# Antibody variants against a nascent polypeptide-associated complex UBA domain

The target was a rosid nascent polypeptide-associated complex subunit alpha-like UBA domain-containing protein.

Target sequence: MSSLTAILLDRVLEGKIEGTISSSFWLVLTCTSLVLFGREKELAAVKINAADVDIIANKLELDRKVAERTLREHKGDAVAAIRSLLQ

Starting antibody Fv: VH: DVQLVESGGGLVQPGGSRKLSCAASGFTFSSYGMHWVRQAPEMGLEWVAYIRYDGSTKYYGDTVKGRFTISRDNPKNTLFLQMTSLRSEDTAMYYCARVFRTERVSVGGMDYWGQGTSVTVSS VL: NIMLTQSPSSLAVSAGERVTMSCKSTQSSNTLIQSLLTLAWYQQKPGQSPKLLIYWISTRYSGVPDRFTGSGSGTDFTLTINSVQPEDLAVYYCHQDFYPSTFGGGTKLEIK

In silico complex, binder last:
């Protein structure tokens, strides 16, 4: 998500998107970036139990950052987080 | 085809040392956690050790902790079990086994097992 | 540590009969571990390495006949063979993979 936003912003700054389409694209890009930044800030603020992150990461053999993010996406509910990873 | 082949077993004296190997083929070895599991003659299965796919995390059964070391060489697709201070109770068939996983996560279980290598600790 | 107790230790049945075997775990004091406790079941035929039958309590591994079913929750789990075949002669083990990982003591199935 943040990587896509950075790529799009970089291309706009290099002048690779121009004209009337560029104006509309600029507005969409700016709104999308603000929404994504807000979501990342909200996720970072979710309270989580570090022991639950360790349990998830070890049980599922996941990168700890992936386990932490998934747990935050499920509001600290580890059972829901694991179920989402198993689909 | 997934294949796991253990080697390095044999007769060893009490207090001795032995290093077991498990050669993996037919899958991306560095993506999978691995176990050692042993089975004494006419007995059930006993979990011995685990190593995470990247080697960062290791766990041991209480009966072997401090004496056995699990390790892996991912470029060579090889799992190891270094055994020291061997006792008669360590006499068993030793299996390596692969952690079962989906595309995204380990879901538990060991989906492929080797044929085992026998270790006999006897004077 | 989570310990697994299997029962019965052995049984013998005629081909075509329904078999149910039990695996009971000790209860973990960690509520997350207890909620996530899953079992695998393995079949070990004479002279062979174990083979995975069931993972995540009730999901059959690829290629496992549908006469094998796993069920249970909490601390009580079962493996059922709906219509036993002669080739099902084996010892069956349950297994949990919170560390330290543990196996049950096994249930030996014989066919009369």
């Amino acid at each position: 998500m943040s990587s896509l936003t950075a790529i799009l912003l970089d291309r706009v700054l290099e002048g690779k998107i121009e004209g009337t389409i560029s104006s509309s694209f600029w507005l969409v890009l700016t709104c999308t970036s603000l929404v994504l930044f807000g979501r990342e800030k909200e996720l970072a603020a979710v309270k989580i139990n570090a022991a639950d992150v360790d349990i998830i990461a070890n049980k599922l053999e996941l990168d700890r950052k992936v386990a932490e993010r998934t747990l935050r996406e499920h509001k600290g509910d580890a059972v829901a987080a694991i179920r989402s990873l198993l689909q | 085809d997934v294949q796991l082949v253990e080697s390095g077993g044999g007769l060893v004296q009490p207090g001795g040392s032995r290093k077991l190997s498990c050669a993996a083929s037919g899958f991306t070895f560095s993506s999978y956690g691995m176990h050692w599991v042993r089975q004494a003659p006419e007995m059930g299965l006993e979990w011995v050790a685990y190593i995470r796919y990247d080697g960062s995390t290791k766990y041991y059964g209480d009966t072997v902790k401090g004496r056995f070391t699990i390790s892996r060489d991912n470029p060579k697709n090889t799992l190891f079990l270094q055994m020291t201070s061997l006792r008669s109770e360590d006499t068993a068939m030793y299996y390596c086994a692969r952690v079962f996983r989906t595309e995204r996560v380990s879901v538990g279980g060991m989906d492929y097992w080797g044929q085992g290598t026998s270790v006999t600790v006897s004077s | 540590n989570i310990m697994l107790t299997q029962s019965p230790s052995s049984l013998a049945v005629s081909a075509g009969e329904r078999v149910t075997m039990s695996c009971k775990s000790t209860q973990s004091s960690n509520t997350l571990i207890q909620s996530l406790l899953t079992l695998a079941w393995y079949q070990q035929k004479p002279g062979q390495s174990p083979k995975l039958l069931i993972y995540w309590i009730s999901t059959r591994y690829s290629g496992v006949p549908d006469r094998f079913t796993g069920s249970g929750s909490g601390t009580d789990f079962t493996l059922t063979i709906n219509s036993v075949q002669p080739e099902d002669l084996a010892v069956y083990y349950c297994h949990q993979d919170f560390y330290p990982s543990t196996f049950g003591g096994g249930t030996k199935l014989e066919i009369k």

All structures and outcomes below are unverified predictions from a structural model, not measurements.

## The light-chain loops and the Glu61 region

The first variant combined L:L32V and L:S35A in CDR-L1 (H: and L: mark the antibody's heavy and light chains, target residues have no prefix, and each chain is numbered sequentially). L:Leu32 lay against Asp52, Ile55 and Ala78, while L:Ser35 grazed Val79. With both swapped in, the antibody ended up a stronger predicted binder, and this variant became the reference, the best design so far. L:Val32 kept only Ala78, and L:Ala35 settled against Val79 and Ile82. A methyl group plausibly suited those greasy helix residues better than a hydroxyl, though neither substitution was tested alone.

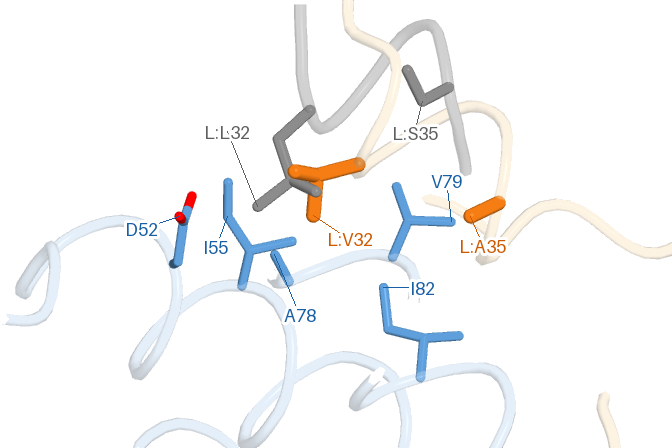
L:L32V and L:S35A near Asp52, Ile55, Ala78, Val79 and Ile82, with old side chains gray, new ones orange and target residues blue. Each close-up shows one of several predicted models, with close polar atoms joined by dashes; only those that persist from model to model count as bonds in the text.

H:G33Q, H:R52H and L:Y99N were tried together. The backbone of H:Gly33 hydrogen-bonded to Glu61, and L:Tyr99 brushed Asn58. H:Arg52 hydrogen-bonded to the backbones of Ala57 and Leu62, close to the like charge of Arg64. The trio was flagged for a possible large affinity loss. The model could not place the antibody reliably, so there were no new contacts to explain the result.

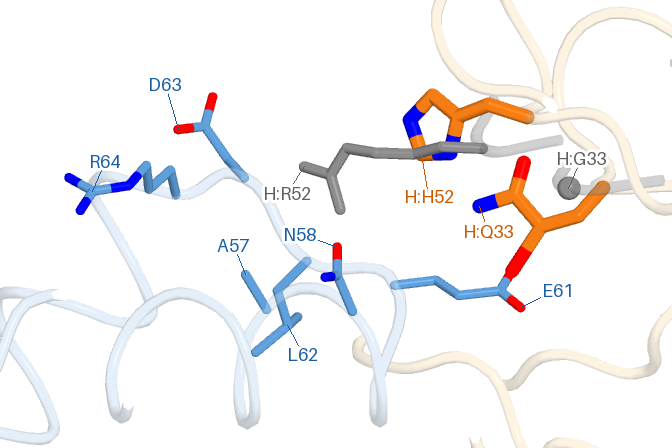
H:R52H and H:G33Q beside Ala57, Asn58, Glu61, Leu62 and Arg64.

The next variant carried L:A35I and L:D97A. L:Ala35 touched Val79 and Ile82, and L:Asp97 in CDR-L3 formed a salt bridge with Lys59. With these made, binding was likely to be poorer. L:Ile35 retained only Val79 and L:Ala97 had no lasting contact, although H:Ser106 gained a hydrogen bond to Glu61. Removing the lysine's charge partner was a plausible cost, as was extra bulk at L:35.

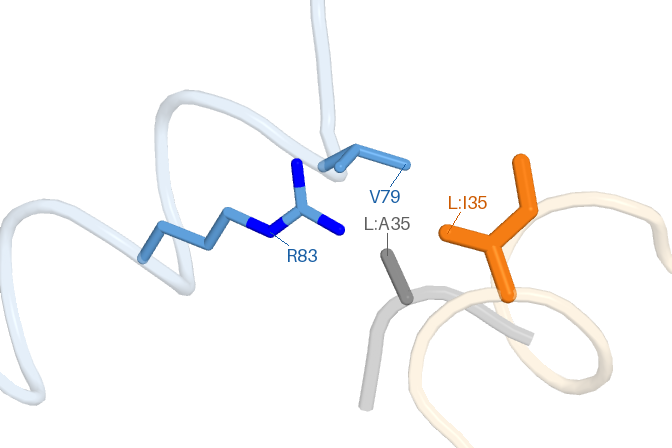
L:A35I near Val79 and Arg83, with the old binder laid onto the new pose.

L:W56Y changed a CDR-L2 tryptophan that only skimmed Leu86. Computed against the reference, the outcome was positive for binding, and the substitution was carried forward. L:Tyr56 rested properly on Leu86, suggesting that the smaller ring fitted better against this end of the helix.

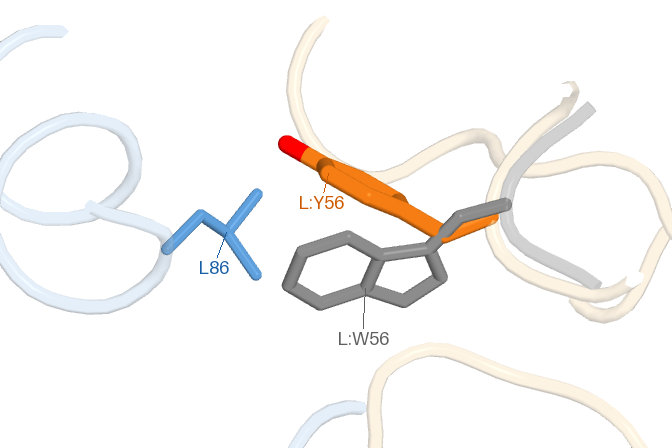
L:W56Y next to Leu86.

## The heavy-chain loops around Asn58 and Leu60

H:R52N came with L:Y56I and L:D97E. H:Arg52 bonded to Asn58 and to the Ala57 and Leu62 backbones, L:Tyr56 covered Leu86, and L:Asp97 paired with Lys59. Predicted affinity afterwards stood far below that of the reference. H:Asn52 lost steady contact, while L:Ile56 and L:Glu97 hardly reached their partners. H:Tyr53 also left Glu61, and H:Thr57 left Asn58. Keeping the negative charge at L:97 had not preserved the salt bridge, but with so much loosened, no single cause stood out.

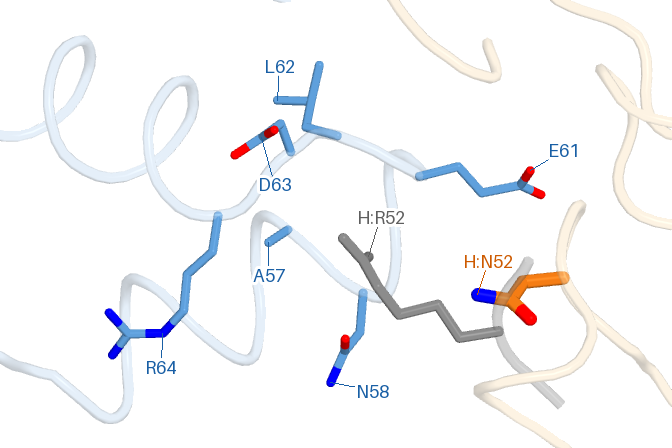
H:R52N near Ala57, Asn58, Glu61, Leu62 and Arg64.

H:R52L alone replaced the same CDR-H2 arginine, with its bonds to Ala57, Asn58 and Leu62 and its proximity to Arg64. Swapping it in left a weaker predicted binder. H:Leu52 leaned on Glu61 and H:Arg101 gained a salt bridge there, but hydrogen bonds from H:Thr57 to Asn58 and from the L:Leu36 backbone to Lys59 disappeared. Arginine's long reach and hydrogen-bond donors apparently outweighed any repulsion from Arg64.

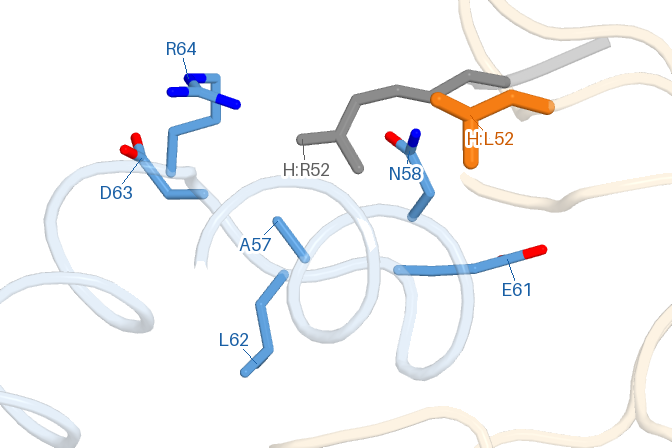
H:R52L near Ala57, Asn58, Glu61, Leu62 and Arg64.

H:V105R, L:T31S and L:I57Y formed the next variant. H:Val105 in CDR-H3 sat against Leu60 and Leu62, L:Thr31 grazed Val79, and L:Ile57 had no steady partner. The flag here was a possible affinity gain, and all three entered the reference. H:Arg105 lay along Leu60, Leu85 and Leu86 and hydrogen-bonded to the backbones of the latter two. H:Arg101 formed its salt bridge with Glu61 and H:Ser106 bonded to the Lys59 backbone, while H:Tyr50 lost some Glu61 contact.

Arginine can cover leucines with its aliphatic stem while its tip meets the free carbonyls at a helix end. That made it the likeliest contributor, since contacts at the two light-chain positions were unchanged, but it was not isolated.

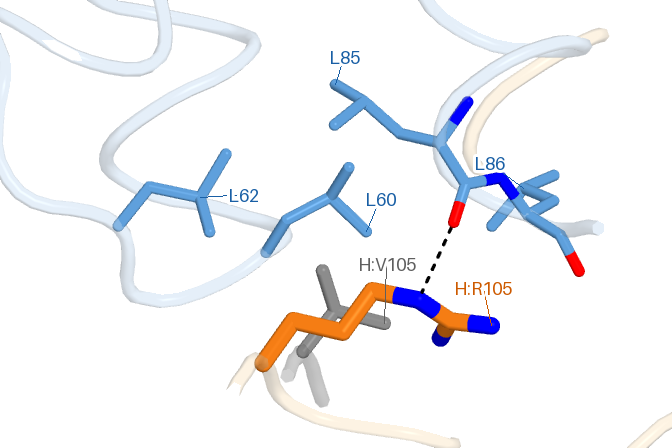
H:V105R among Leu60, Leu62, Leu85 and Leu86.

H:Y32K, H:R105Q and L:A35G followed. H:Tyr32 lightly touched Glu61, H:Arg105 spanned Leu60, Leu85 and Leu86, and L:Ala35 met Val79 and Ile82. If these were made, binding was likely to be much poorer. No dependable arrangement of the complex emerged. A shorter, uncharged H:105 and a missing methyl at L:35 were both possible causes.

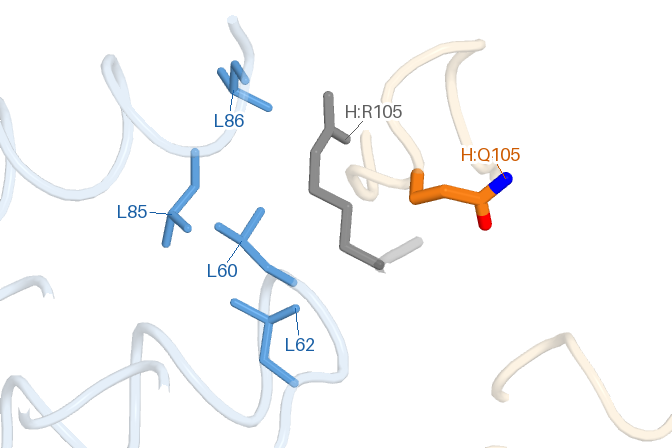
H:R105Q with Leu60, Leu62, Leu85 and Leu86.

H:R52N was next paired with L:V32T. H:Arg52 held the Ala57 and Leu62 backbones, and L:Val32 contacted Ile55 and Ala78. The computed outcome against the reference was strongly negative for binding. L:Thr32 kept those contacts and added a hydrogen bond to Asp52. H:Asn52 again had no stable partner, and H:Tyr53, H:Val99 and H:Arg101 lost contacts with Glu61. The loss probably came mainly from the heavy chain, given the earlier cost of replacing H:Arg52 alone.

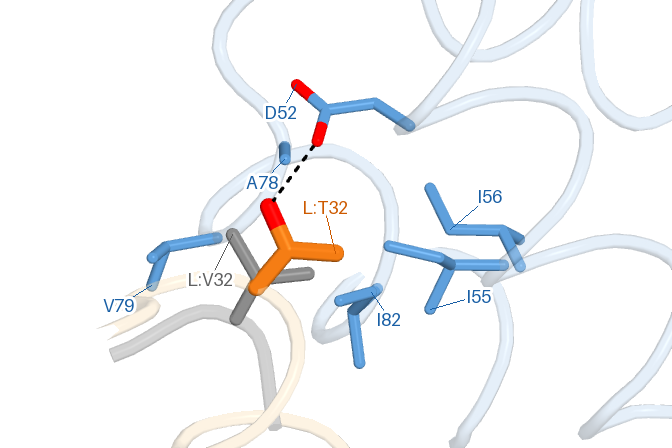
L:V32T near Asp52, Ile55, Ala78, Val79 and Ile82.

H:T57I and H:S106P replaced two hydroxyl-bearing residues. H:Thr57 touched and hydrogen-bonded to Asn58, while H:Ser106 lay against Leu60 and Glu61 and bonded to the Lys59 and Leu60 backbones. Modelled affinity stood about level with that of the reference, which was retained. Both new residues kept their packing but not their hydrogen bonds, and those from H:Gly33 to Glu61, H:Arg52 to Ala57 and H:Tyr59 to Asn58 also went. New contacts of H:Arg52 with Glu61 and L:Tyr99 with Lys59 may have compensated.

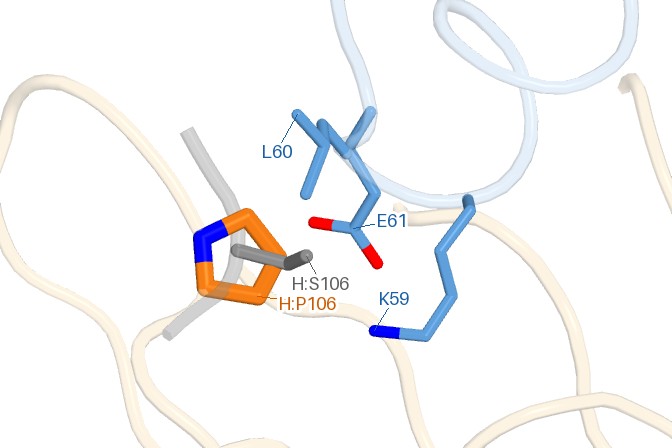
H:S106P beside Lys59, Leu60 and Glu61.

## Lys59 and the helix surfaces

H:Y32F and L:L37P altered residues at the margin, which brushed Glu61 and Lys59 respectively. With both swapped in, the antibody ended up a far weaker predicted binder. H:Phe32 still brushed Glu61, but L:Pro37 lost steady contact. L:Ala35 slipped off Ile82, L:Leu36 off Ile55 and H:Arg105 off Leu85, although L:Val32 gained Ile82. Proline restricts the backbone, so it may have distorted CDR-L1 and displaced its neighbors.

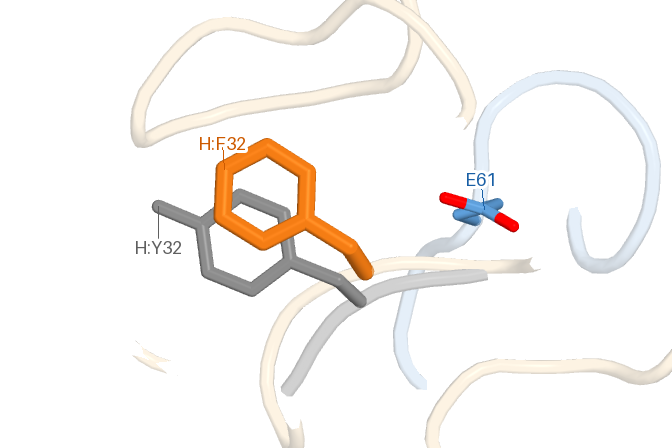
H:Y32F next to Glu61.

H:R105K, L:V32G and L:L36F were then combined. H:Arg105 bridged Leu60 and the helix end at Leu85 and Leu86, and L:Val32 touched Ile55 and Ala78. L:Leu36 nestled among Ile55, Ile56, Lys59, Leu60 and Ile82, with a backbone hydrogen bond to Lys59. This set was flagged for a possible steep drop in affinity. The model found no trustworthy placement, leaving the cause open, though a rigid ring might have crowded the leucine's niche.

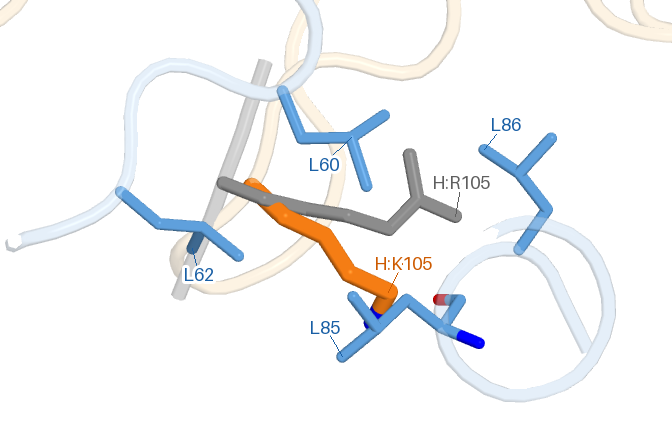
H:R105K with Leu60, Leu62, Leu85 and Leu86.

Another variant joined H:T57I to L:L37I. H:Thr57 hydrogen-bonded to Asn58, and L:Leu37 skimmed Lys59. With these made, binding was likely to be better, and the pair was carried forward. H:Ile57 lay against Asn58, while L:Ile37 had no lasting contact. Nonpolar contacts appeared between H:Arg105 and Leu62, L:Ile33 and Ile55, and L:Tyr56 and Leu86. Meanwhile H:Gly33 and H:Val99 lost Glu61, and H:Tyr59 lost its bond to Asn58. A small resettling toward hydrophobic packing could explain the gain, but the substituted residues' own contacts did not.

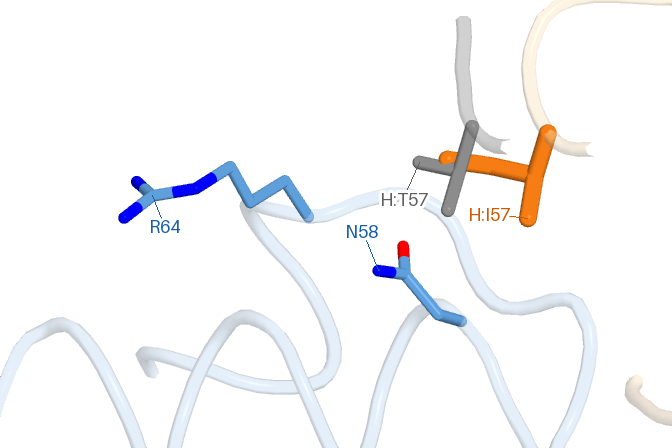
H:T57I near Asn58 and Arg64.

H:R105G was tried with two reversions, L:V32L and L:Y56W. H:Arg105 covered Leu60, Leu62 and Leu86 and bonded to the Leu85 backbone, L:Val32 touched Ala78, and L:Tyr56 touched Leu86. Computed against the reference, the outcome was sharply negative for binding. L:Leu32 added Asp52, Ile55 and Ile82, and L:Trp56 added Gln87. However, H:Gly105 scarcely reached Leu60 and Leu62, and H:Ser106 lost contacts with Lys59 and Glu61. The larger light-chain residues apparently could not make up for the missing arginine, and may have been costs themselves.

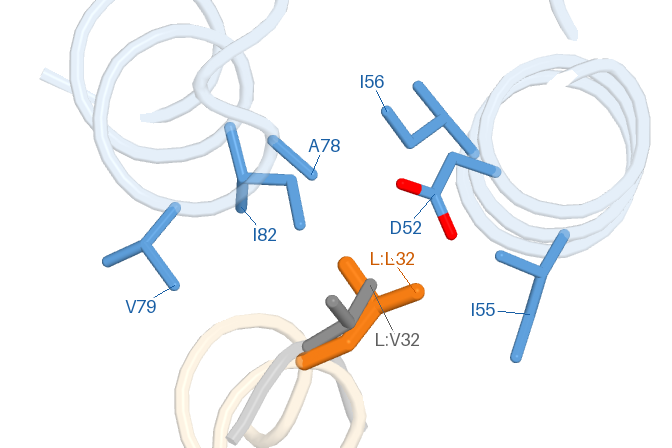
L:V32L near Asp52, Ile55, Ala78, Val79 and Ile82.

L:Y56F and L:Y99F each removed a hydroxyl, from tyrosines resting on Leu86 and Lys59 respectively. Predicted affinity afterwards stood far below that of the reference. The complex could not be modelled with confidence. Neither hydroxyl had shown a hydrogen bond to the target, so the contacts did not explain this.

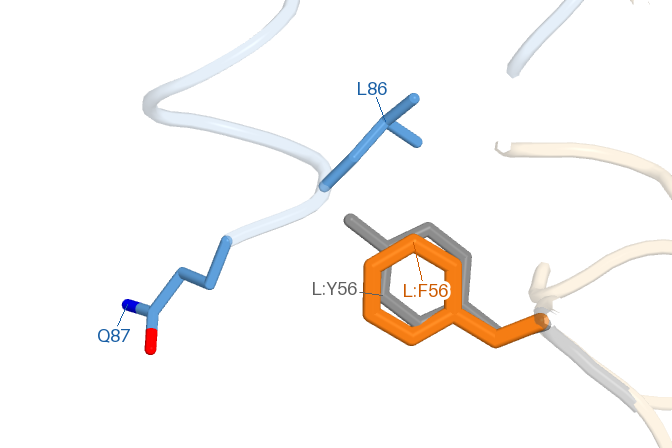
L:Y56F near Leu86 and Gln87, with the variant laid onto the earlier design's pose.

H:Y59P and L:L36G came next. H:Tyr59 grazed Asn58, whereas L:Leu36 sat among Ile55, Lys59, Leu60 and Ile82. Swapping them in gave a much weaker predicted binder, which docked in a different orientation. H:Pro59 had no steady contact, and the L:Gly36 backbone bonded to Arg83 instead of Lys59. Losing the leucine probably removed a hydrophobic anchor, though the proline could also have disturbed CDR-H2.

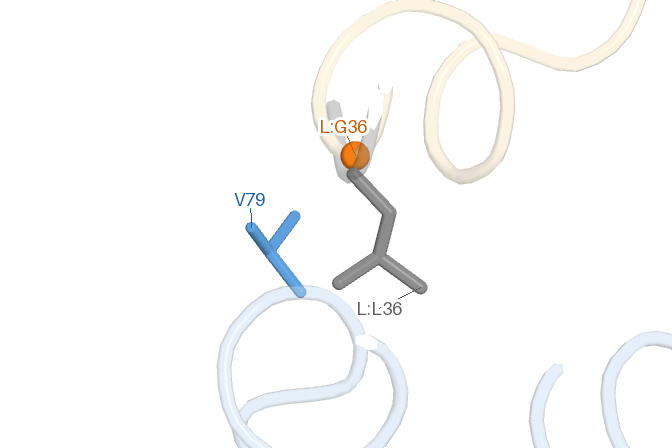
L:L36G near Val79, with the old binder laid onto the new pose.

## CDR-L1 beside Ala78

L:V32I lengthened a side chain that touched only Ala78. It was flagged as a possible no-op for affinity and was not kept. L:Ile32 also reached Ile55, and H:Ser106 gained a bond to the Leu60 backbone, but H:Arg52 lost its bond to Ala57 and L:Tyr99 left Lys59. The site seemed to accept an extra carbon without rewarding it.

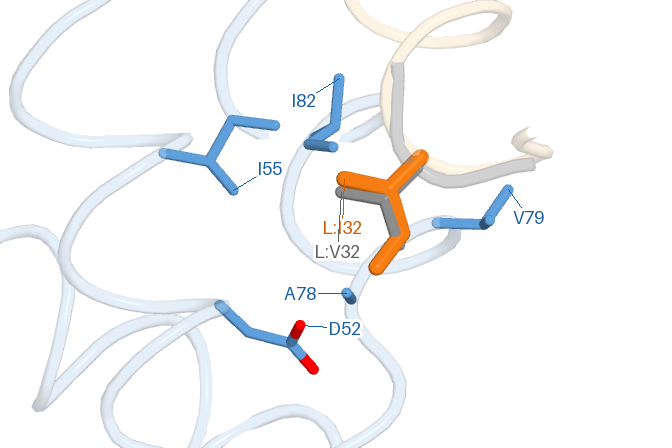
L:V32I near Asp52, Ile55, Ala78, Val79 and Ile82.

H:V99N, L:V32Y and L:Y56V were made together. H:Val99 brushed Glu61, L:Val32 met Ala78, and L:Tyr56 lay on Leu86. With this set, binding was likely to be far poorer. H:Asn99 hydrogen-bonded to Glu61, and L:Tyr32 bonded to Asp52 while touching Ile55, Ala78 and Ile82. Yet L:Val56 lost Leu86, L:Ile33 lost Ile55, and L:Ala35 lost Val79. Valine was probably too short at L:56, and the bulky tyrosine may have pushed its neighbors off the helices.

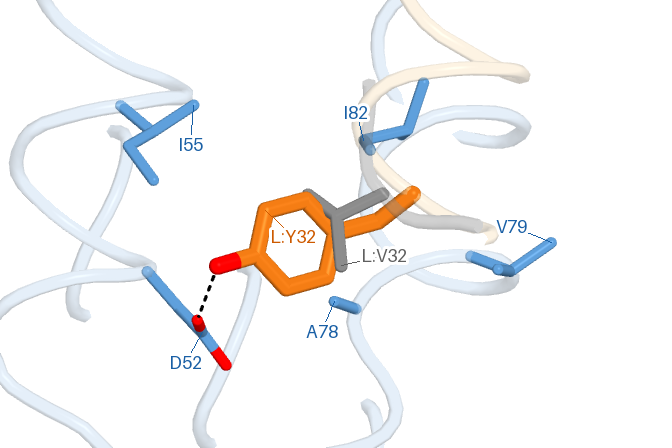
L:V32Y near Asp52, Ile55, Ala78, Val79 and Ile82.

## What the target wants from a binder

The best design was the reference that emerged from H:T57I and L:L37I. It also carried H:V105R, L:T31S, L:L32V, L:S35A, L:W56Y and L:I57Y. It was predicted to bind far better than the start, with a confidently modelled interface.

Final sequence: VH: DVQLVESGGGLVQPGGSRKLSCAASGFTFSSYGMHWVRQAPEMGLEWVAYIRYDGSIKYYGDTVKGRFTISRDNPKNTLFLQMTSLRSEDTAMYYCARVFRTERRSVGGMDYWGQGTSVTVSS VL: NIMLTQSPSSLAVSAGERVTMSCKSTQSSNSVIQALITLAWYQQKPGQSPKLLIYYYSTRYSGVPDRFTGSGSGTDFTLTINSVQPEDLAVYYCHQDFYPSTFGGGTKLEIK

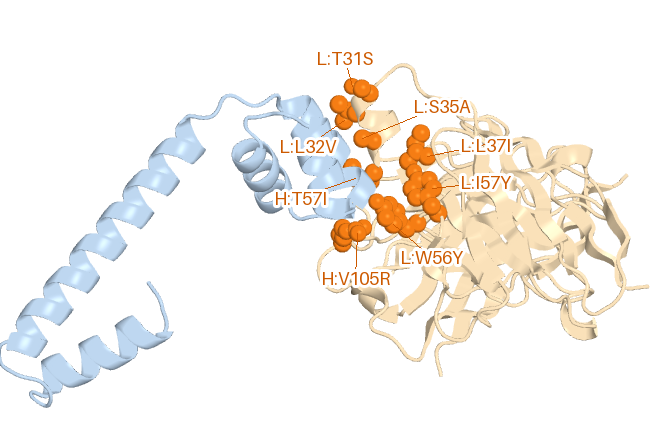
The whole final complex, with the target pale blue, the binder pale orange and side chains that differ from the start as orange spheres.

On the helix surface formed by Ile55, Leu60, Ala78, Val79 and Ile82, the predictions favored modest nonpolar side chains: leucine at L:36, alanine at L:35, isoleucine at L:33, and valine or isoleucine at L:32. At Leu86 they favored tyrosine at L:56, which outperformed tryptophan in a direct comparison.

They also favored arginines able to reach the target's backbone, with H:Arg52 at Ala57 and Leu62, and H:Arg105 lying across the leucines to Leu85. The charged target residues had opposite charges and aromatic cover. Lys59 met L:Asp97, L:Phe98 and L:Tyr99, while Glu61 met H:Arg101, H:Tyr50 and H:Tyr53. H:Ser106 bonded to the backbone between them, although a variant with proline there scored about level.

The predictions argued against replacing either arginine, L:Leu36, L:Tyr56 or L:Asp97, and against glycine or proline in CDR-L1. Apart from H:R52L, those warnings rested on combined substitutions. Extra hydrogen bonds to Asp52 or Glu61 did not rescue variants that had lost the main contacts.